The target is glycosyl-4,4'-diaponeurosporenoate acyltransferase.

Target sequence: MLVGFLFFQAFKYVRMPSKFYEKKKYETEKYFKFLGVHIFRLILINSFFRHLNSRVYLKGRPKEYLLTFIEETKQSETSHIISGIFPLLIQLLYLKYGLLEHFIWLTIFNTLLNLYPFLLQRMNRFNMIKKHPQILKKN

Starting nanobody, numbered sequentially like the target: QVQLQESGGGLVQAGGSLRLSCAASGSPVSDYVNTWYRQAPGKQREWVATMSLQGLVLYASSVEGRFTLSRDNAKNTVYLQMNSLKPEDTAVYYCNLKRSGSSYWGQGTQVTVSS

Modelled complex:
Amino acid sequence: MLVGFLFFQAFKYVRMPSKFYEKKKYETEKYFKFLGVHIFRLILINSFFRHLNSRVYLKGRPKEYLLTFIEETKQSETSHIISGIFPLLIQLLYLKYGLLEHFIWLTIFNTLLNLYPFLLQRMNRFNMIKKHPQILKKN
Amino acid sequence: QVQLQESGGGLVQAGGSLRLSCAASGSPVSDYVNTWYRQAPGKQREWVATMSLQGLVLYASSVEGRFTLSRDNAKNTVYLQMNSLKPEDTAVYYCNLKRSGSSYWGQGTQVTVSS
């Protein structure tokens, strides 16, 4: 937890190229549904984590907040990619050296704390752009 | 820390123009979402306009077509050009720069539009 917090602070202004944040052809509504991203979102909205990540729960998005929301999804997406790199490397080492129980638990941890939040931010951004195409088409 | 200095407010007759400036120090303005708010006496703070990092701007319906929000990265300054001013535009105008976890405000600049 402390290591993740310090890592986030060091890289909170990192931005990827703009094409990285664009919707890929395979990122359809069906794709996110198949992976269970909608279920993950529902759990966060109705659970303890709602207070830790209030940006996940946005209803009635006034015009005032649209651009801020889009930029915050990009930052959160990037933060989870960066935070997932080190655990992923450790996962690979556990697998190489046959430490299967450690590999399984770290994989579950990294998936729930980094992979799924990353997917959720992409889904939220693409849904917002779809809902407001005249305003957000250049993003 | 980021510090903001607003300027360009004043008294102007209805139909006139003013350009508000928000000069930033400590960080590039292009790293932040810029938002302008205004607050008239006895009223709640009202959203005026927002600019994304890429320069896309959204305006409140009350000011759309009359106000233009722009940015000069070389001067590290954002500008709110206010044309066709109305007495209803009278307020203290605030510049805000926001990025996840950080929000910075200027002290405000008074704009008064007489009829």

Every structure here is predicted, and every verdict on binding is computed from those structures rather than measured.

## Positions 58 and 100

Binder Leu58 rests against target Lys63, Leu66, Leu67 and Ile135, while binder Ser100 makes a backbone hydrogen bond to target Gln75. How is predicted binding affected by leucine 58 to lysine with serine 100 to threonine?

Very negatively, so the start remains the running best. The mutant has no reliable pose. Putting a charge against a largely hydrophobic patch is a plausible cause, although Thr100 may contribute.

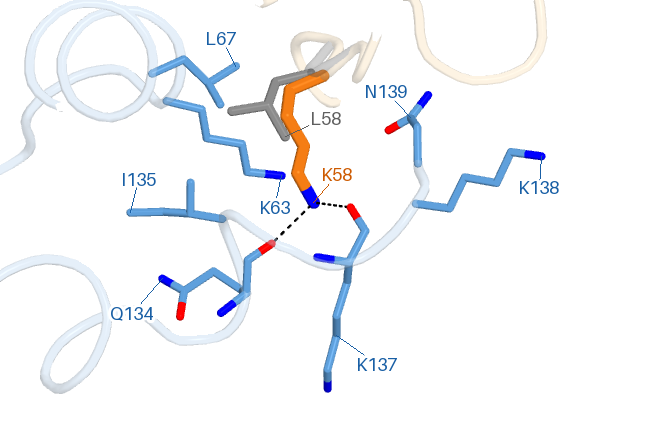
Leucine 58 to lysine near target Lys63, Leu67 and Ile135, with the old side chain gray, the new one orange and target residues blue. Here and below, any dashes link polar atoms that lie close in one sampled model; some don't hold up in repeat predictions, and the text doesn't count them.

## Positions 52 and 56

Binder Ser52 and Leu56 both lean on target Leu67. Can you tell whether serine 52 to lysine with leucine 56 to valine improves affinity?

Predicted affinity drops sharply, and both mutations are discarded. No convincing complex emerges, perhaps because a long, charged lysine fits poorly where a small serine meets a leucine.

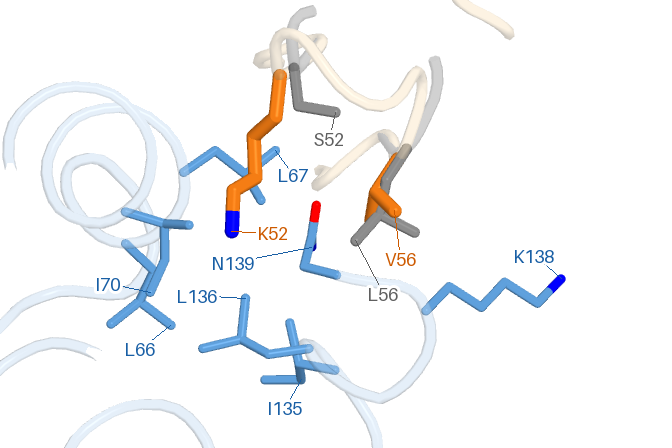
Serine 52 to lysine and leucine 56 to valine, laid onto the earlier pose near target Leu66 and Leu67.

## Positions 33 and 99

Binder Val33 touches target Glu71. Binder Arg99 contacts target Tyr13 and hydrogen-bonds to its backbone, close to the like charge of target Arg15. Does valine 33 to glutamine with arginine 99 to tyrosine make a weaker or stronger partner?

Apparently neither, by prediction, so the running best stands. Gln33 touches target Leu67 and hydrogen-bonds to Thr68. Tyr99 bonds to the target's Lys12 backbone and lies against Tyr13, Arg15 and Gln75. The new contacts may simply compensate for the old.

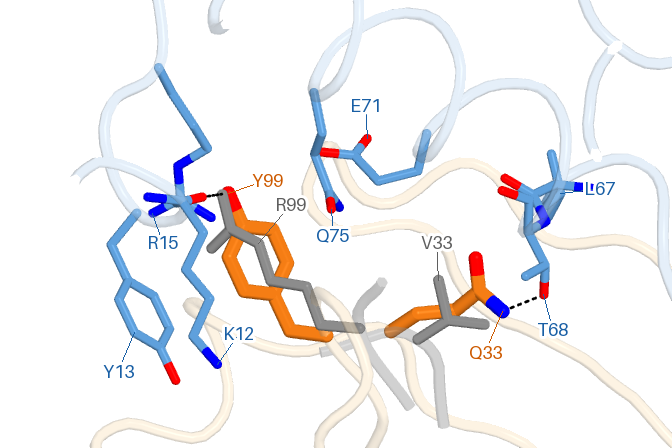
Valine 33 to glutamine and arginine 99 to tyrosine, with target Lys12, Tyr13, Thr68 and Glu71.

## Positions 52 and 57

Binder Ser52 sits against target Leu67, which binder Val57 only grazes. Would you say serine 52 to glutamate with valine 57 to proline hurts or helps?

It hurts predicted binding badly, and neither mutation stays. There is no dependable pose to inspect. Glutamate may be unwelcome beside leucine, and proline could distort CDR2, the binder's second recognition loop.

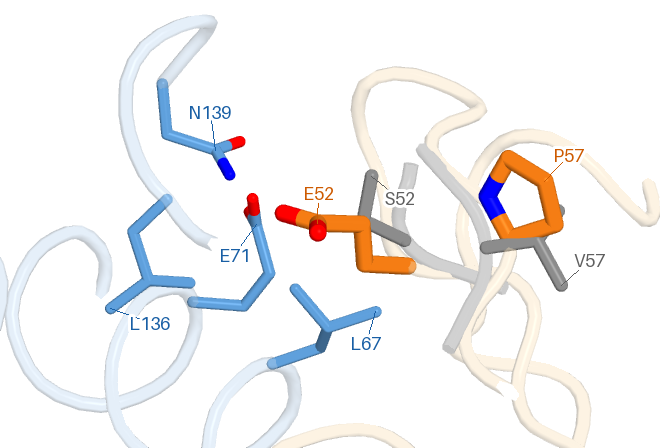
Serine 52 to glutamate and valine 57 to proline, laid onto the earlier pose near target Leu67 and Asn139.

## Positions 54 and 99

Binder Gln54 brushes target Glu71, Lys74 and Asn139, while binder Arg99 holds target Tyr13. What is glutamine 54 to histidine with arginine 99 to isoleucine likely to do to binding?

Likely diminish it, according to the prediction, so the pair is dropped. His54 makes only glancing contacts, and Ile99 leaves Tyr13 for target Gln75. Losing arginine's contacts may matter, but new hydrogen bonds elsewhere, including binder Tyr32 to target Tyr13, leave the cause unclear.

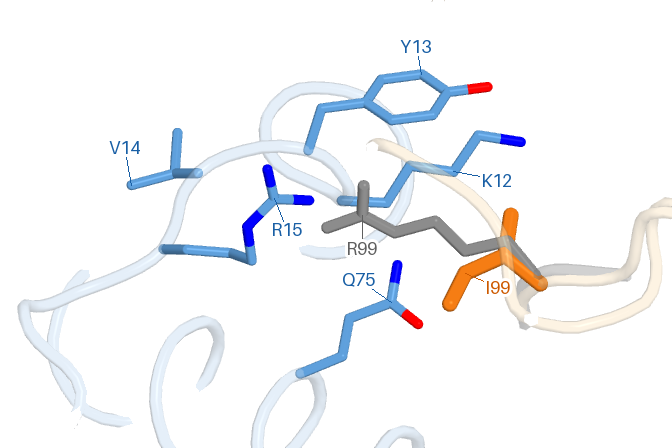
Arginine 99 to isoleucine, with target Tyr13, Arg15 and Gln75.

## Positions 56 and 99

Binder Leu56 touches target Leu67, and binder Arg99 sits by target Tyr13 and Arg15. How is modelled binding affected by leucine 56 to asparagine with arginine 99 to valine?

Positively, and this mutant becomes the running best. Asn56 now meets Leu136 and Lys137 in the target's C-terminal tail, while binder Gln54 and Val57 engage target Lys138 and Asn139. Val99 still touches Tyr13, though binder Ser100 loses its bond to target Gln75. The gain could come from gripping the tail, easing repulsion with Arg15, or both.

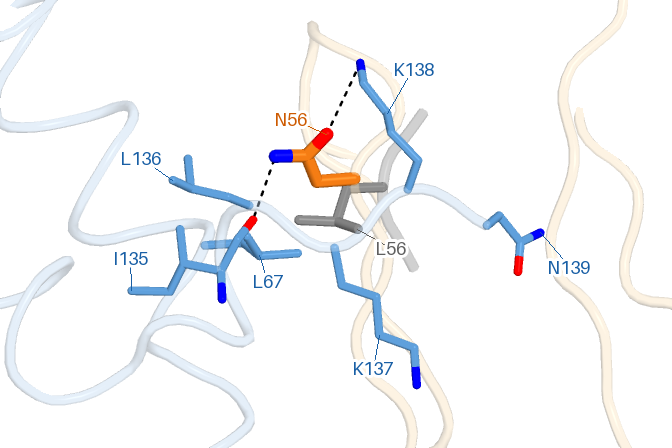
Leucine 56 to asparagine, with target Leu67, Leu136 and Lys137.

## Positions 53 and 56

Binder Leu53 lies against target Arg15 and Glu71, and binder Asn56 against target Leu136 and Lys137. Could you tell me whether leucine 53 to proline with asparagine 56 to glutamine improves affinity?

Computed affinity is steady, so the running best is unchanged. Pro53 keeps leucine's partners, and Gln56 adds a hydrogen bond to the target's Ile135 backbone. That gain may be offset as binder Tyr59 and Glu64 lose their links to target Asn139 and Lys137.

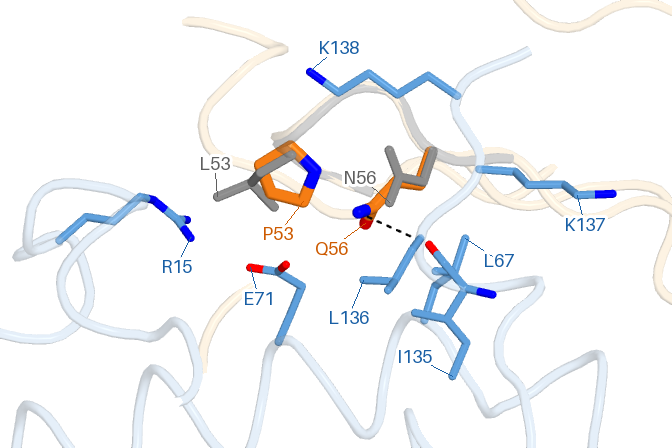
Leucine 53 to proline and asparagine 56 to glutamine, with target Arg15, Glu71 and Ile135.

## Positions 54 and 100

Binder Gln54 bonds through its backbone to target Lys138, and binder Ser100 touches target Lys12 and Gln75. Is the mutant with glutamine 54 to aspartate and serine 100 to alanine a weaker or stronger partner?

Stronger, it appears from the prediction, and both mutations carry forward. Asp54 keeps the backbone bond, forms salt bridges with target Arg15 and Lys74, and hydrogen-bonds to target Ser18. Ala100 settles against target Tyr13. Pairing with those positive charges plausibly outweighs repulsion from target Glu71 and some contacts lost elsewhere, although alanine's share cannot be separated.

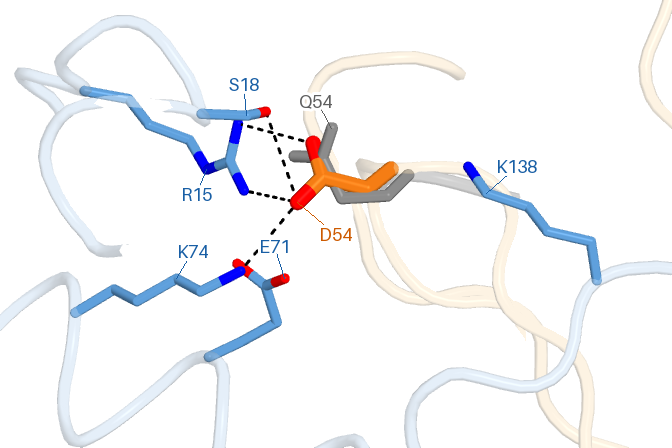
Glutamine 54 to aspartate, with target Arg15, Ser18, Glu71 and Lys74.

## Positions 33 and 52

Binder Val33 and Ser52 rest on target Glu71 and Leu67, respectively. Does valine 33 to threonine with serine 52 to lysine hurt or help?

It hurts predicted binding greatly, and both are set aside. The binder cannot be placed with confidence. Every mutant with a larger, charged residue at 52 has fared this way, suggesting a tight space beside Leu67, though each carries a second mutation.

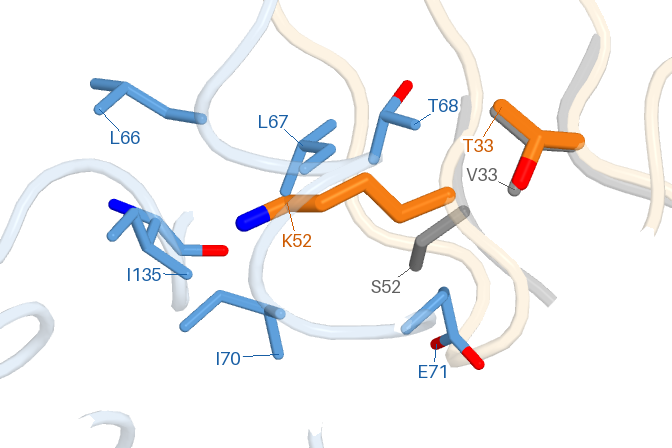
Valine 33 to threonine and serine 52 to lysine, laid onto the earlier pose near target Leu67 and Glu71.

## Positions 53 and 102

Binder Leu53 contacts target Arg15 and Glu71, while binder Ser102 hardly reaches target Tyr13. What is leucine 53 to phenylalanine with serine 102 to lysine likely to do?

It is expected to diminish binding, so neither is kept. Phe53 meets the same partners and Lys102 stays peripheral, so the contacts do not explain the decline.

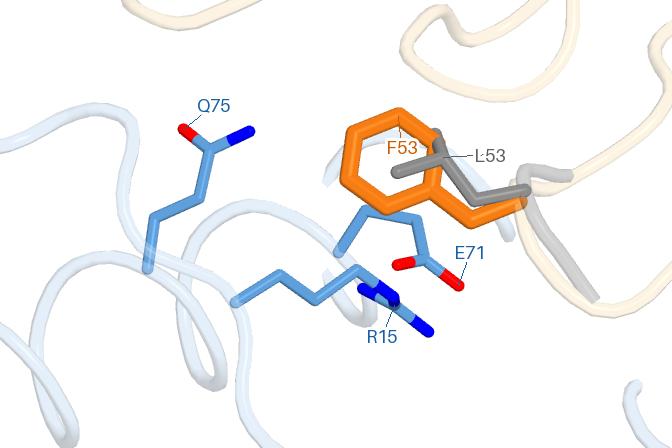
Leucine 53 to phenylalanine, with target Arg15, Glu71 and Gln75.

## Positions 54 and 56

Binder Asp54 pairs with target Arg15 and Lys74, and binder Asn56 hydrogen-bonds to the target backbone at Leu136 and Lys137. How is predicted binding affected by aspartate 54 to tyrosine with asparagine 56 to glutamate?

Negatively, by a wide margin, and the running best holds. Tyr54 bonds to the target's Met16 backbone but cannot form the salt bridges. Glu56 lets go of the tail and ends up near target Glu71, while binder Ser52 parts from target Leu67. Attraction seems to have been traded for repulsion.

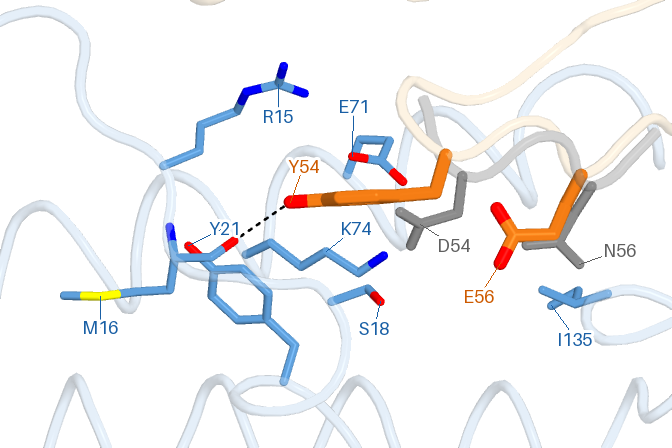
Aspartate 54 to tyrosine and asparagine 56 to glutamate, with target Arg15, Met16, Glu71 and Lys74.

## Positions 58 and 59

Binder Leu58 nestles among target Lys63, Leu66, Leu67 and Gln134, and binder Tyr59 hydrogen-bonds to target Lys63 and Asn139. Does leucine 58 to tyrosine with tyrosine 59 to glutamine give a weaker or stronger partner?

Far weaker, the prediction suggests, so both are dropped. No trustworthy pose results. Tyrosine may be too bulky for leucine's niche, and glutamine may fall short of Asn139.

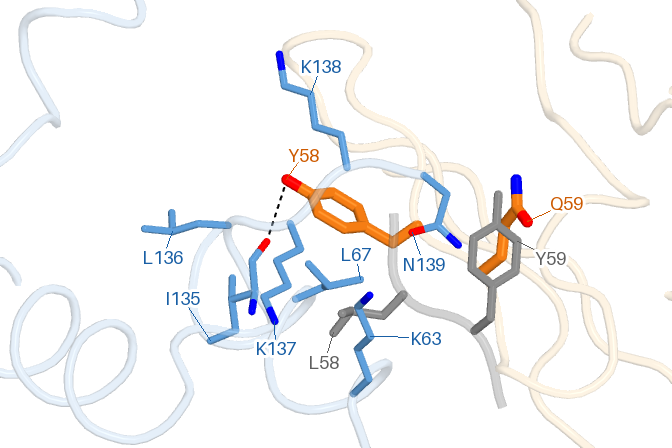
Leucine 58 to tyrosine and tyrosine 59 to glutamine, with target Lys63, Leu67 and Asn139.

## Positions 54 and 55

Binder Asp54 bridges target Arg15 and Lys74, while binder Gly55 skims target Lys138. Does aspartate 54 to glutamate with glycine 55 to arginine improve affinity?

No, predicted affinity is steady, and the mutant is not adopted. Glu54 preserves the salt bridges and the bond to target Ser18, while Arg55 only brushes the tail. Negative charge at 54 seems to matter more than exact length.

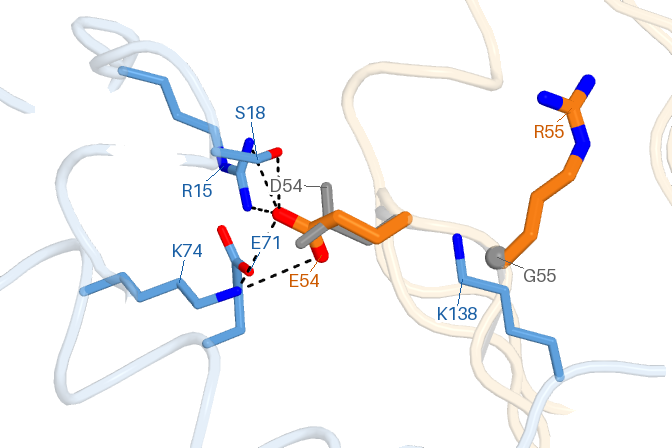
Aspartate 54 to glutamate and glycine 55 to arginine, with target Arg15, Lys74 and Lys138.

## Positions 33 and 57

Binder Val33 touches target Glu71. Binder Val57 bonds backbone to backbone with target Lys137 and rests on Asn139. Would you say valine 33 to histidine with valine 57 to aspartate hurts or helps?

It hurts modelled binding severely, and the valines stay. The pose is too uncertain to read. Histidine might crowd the target's helix, or aspartate might be costly to shield from water.

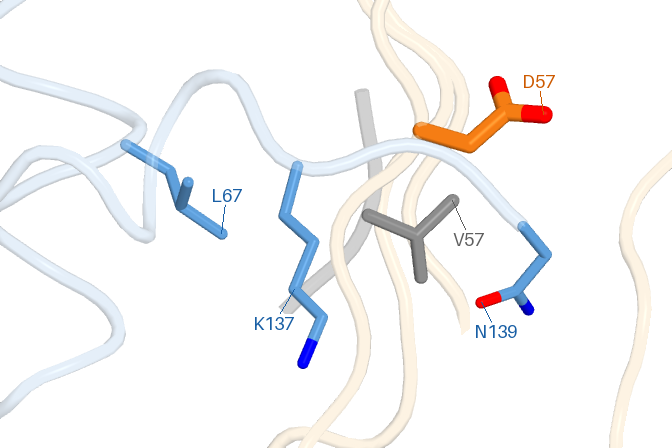
Valine 57 to aspartate, with target Leu67, Lys137 and Asn139.

## Positions 33 and 57 again

The same valines still face target Glu71 and the tail. What is valine 33 to isoleucine with valine 57 to threonine likely to do to binding?

Likely nothing, as computed, so the running best remains. Ile33 additionally reaches target Thr68, and Thr57 keeps the backbone pairing while hydrogen-bonding to target Asn139. Both branch as valine does, which may explain why they are tolerated.

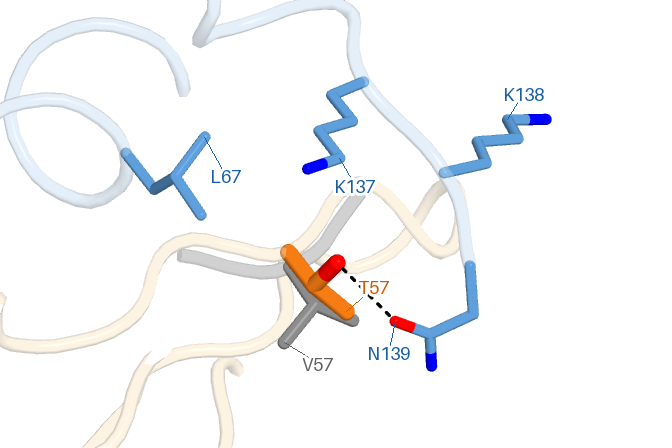
Valine 57 to threonine, with target Lys137 and Asn139.

## Positions 53 and 99

Binder Leu53 lies on target Arg15 and Glu71, and binder Val99 on target Tyr13. How is predicted binding affected by leucine 53 to proline with valine 99 to arginine?

Positively, making this the running best. Both positions keep their partners. Binder Ser102 gains a hydrogen bond to Tyr13, and binder Asn56 touches target Ile135 while losing its bond to Lys137. Proline may stiffen CDR2, but its earlier mutant made no headway, and neither mutation is tested alone. Arginine's return also suggests that the earlier gain need not have come from removing it.

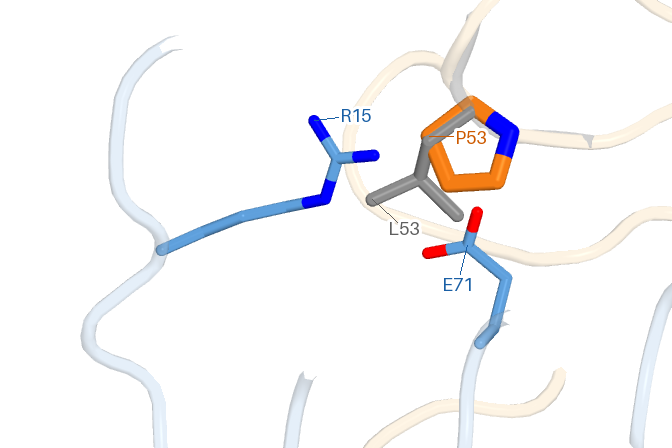
Leucine 53 to proline, with target Arg15 and Glu71.

## What the target wants

The overall best is predicted to bind far better than the start. It carries leucine 53 to proline, glutamine 54 to aspartate, leucine 56 to asparagine and serine 100 to alanine.

Its sequence: QVQLQESGGGLVQAGGSLRLSCAASGSPVSDYVNTWYRQAPGKQREWVATMSPDGNVLYASSVEGRFTLSRDNAKNTVYLQMNSLKPEDTAVYYCNLKRAGSSYWGQGTQVTVSS

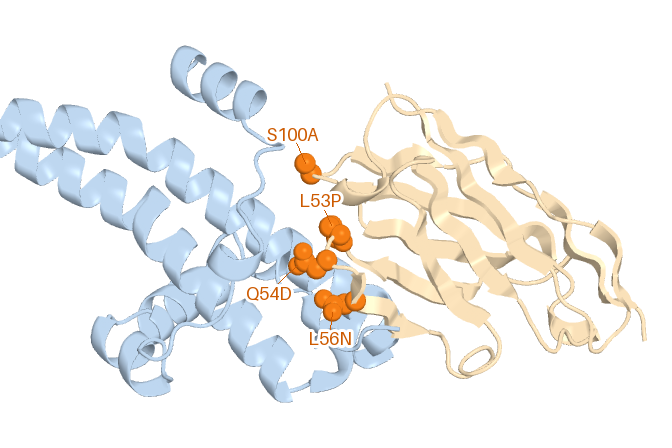
The final complex, with the target pale blue, the binder pale orange and side chains that differ from the start as orange spheres.

The predictions favor an interface centered on CDR2. They favor an acidic residue at binder position 54, facing target Arg15 and Lys74, with proline beside it at 53. Around target Leu67, they favor keeping the binder's small Ser52 and aliphatic Leu58. The target's tail is held by binder Asn56, Tyr59 and the backbone of 57, where valine or threonine serves.

Outside that loop, binder Trp47 and Glu64 support the interface at target Lys63, and binder Arg99, Ala100 and Ser102 gather around target Tyr13. Positions 33 and 99 appear to accept several side chains.

Because the mutations come in pairs, the warnings are inferences. The predictions disfavor long, charged residues at 52, lysine or tyrosine at 58, proline or aspartate at 57, and moving the negative charge from 54 to 56.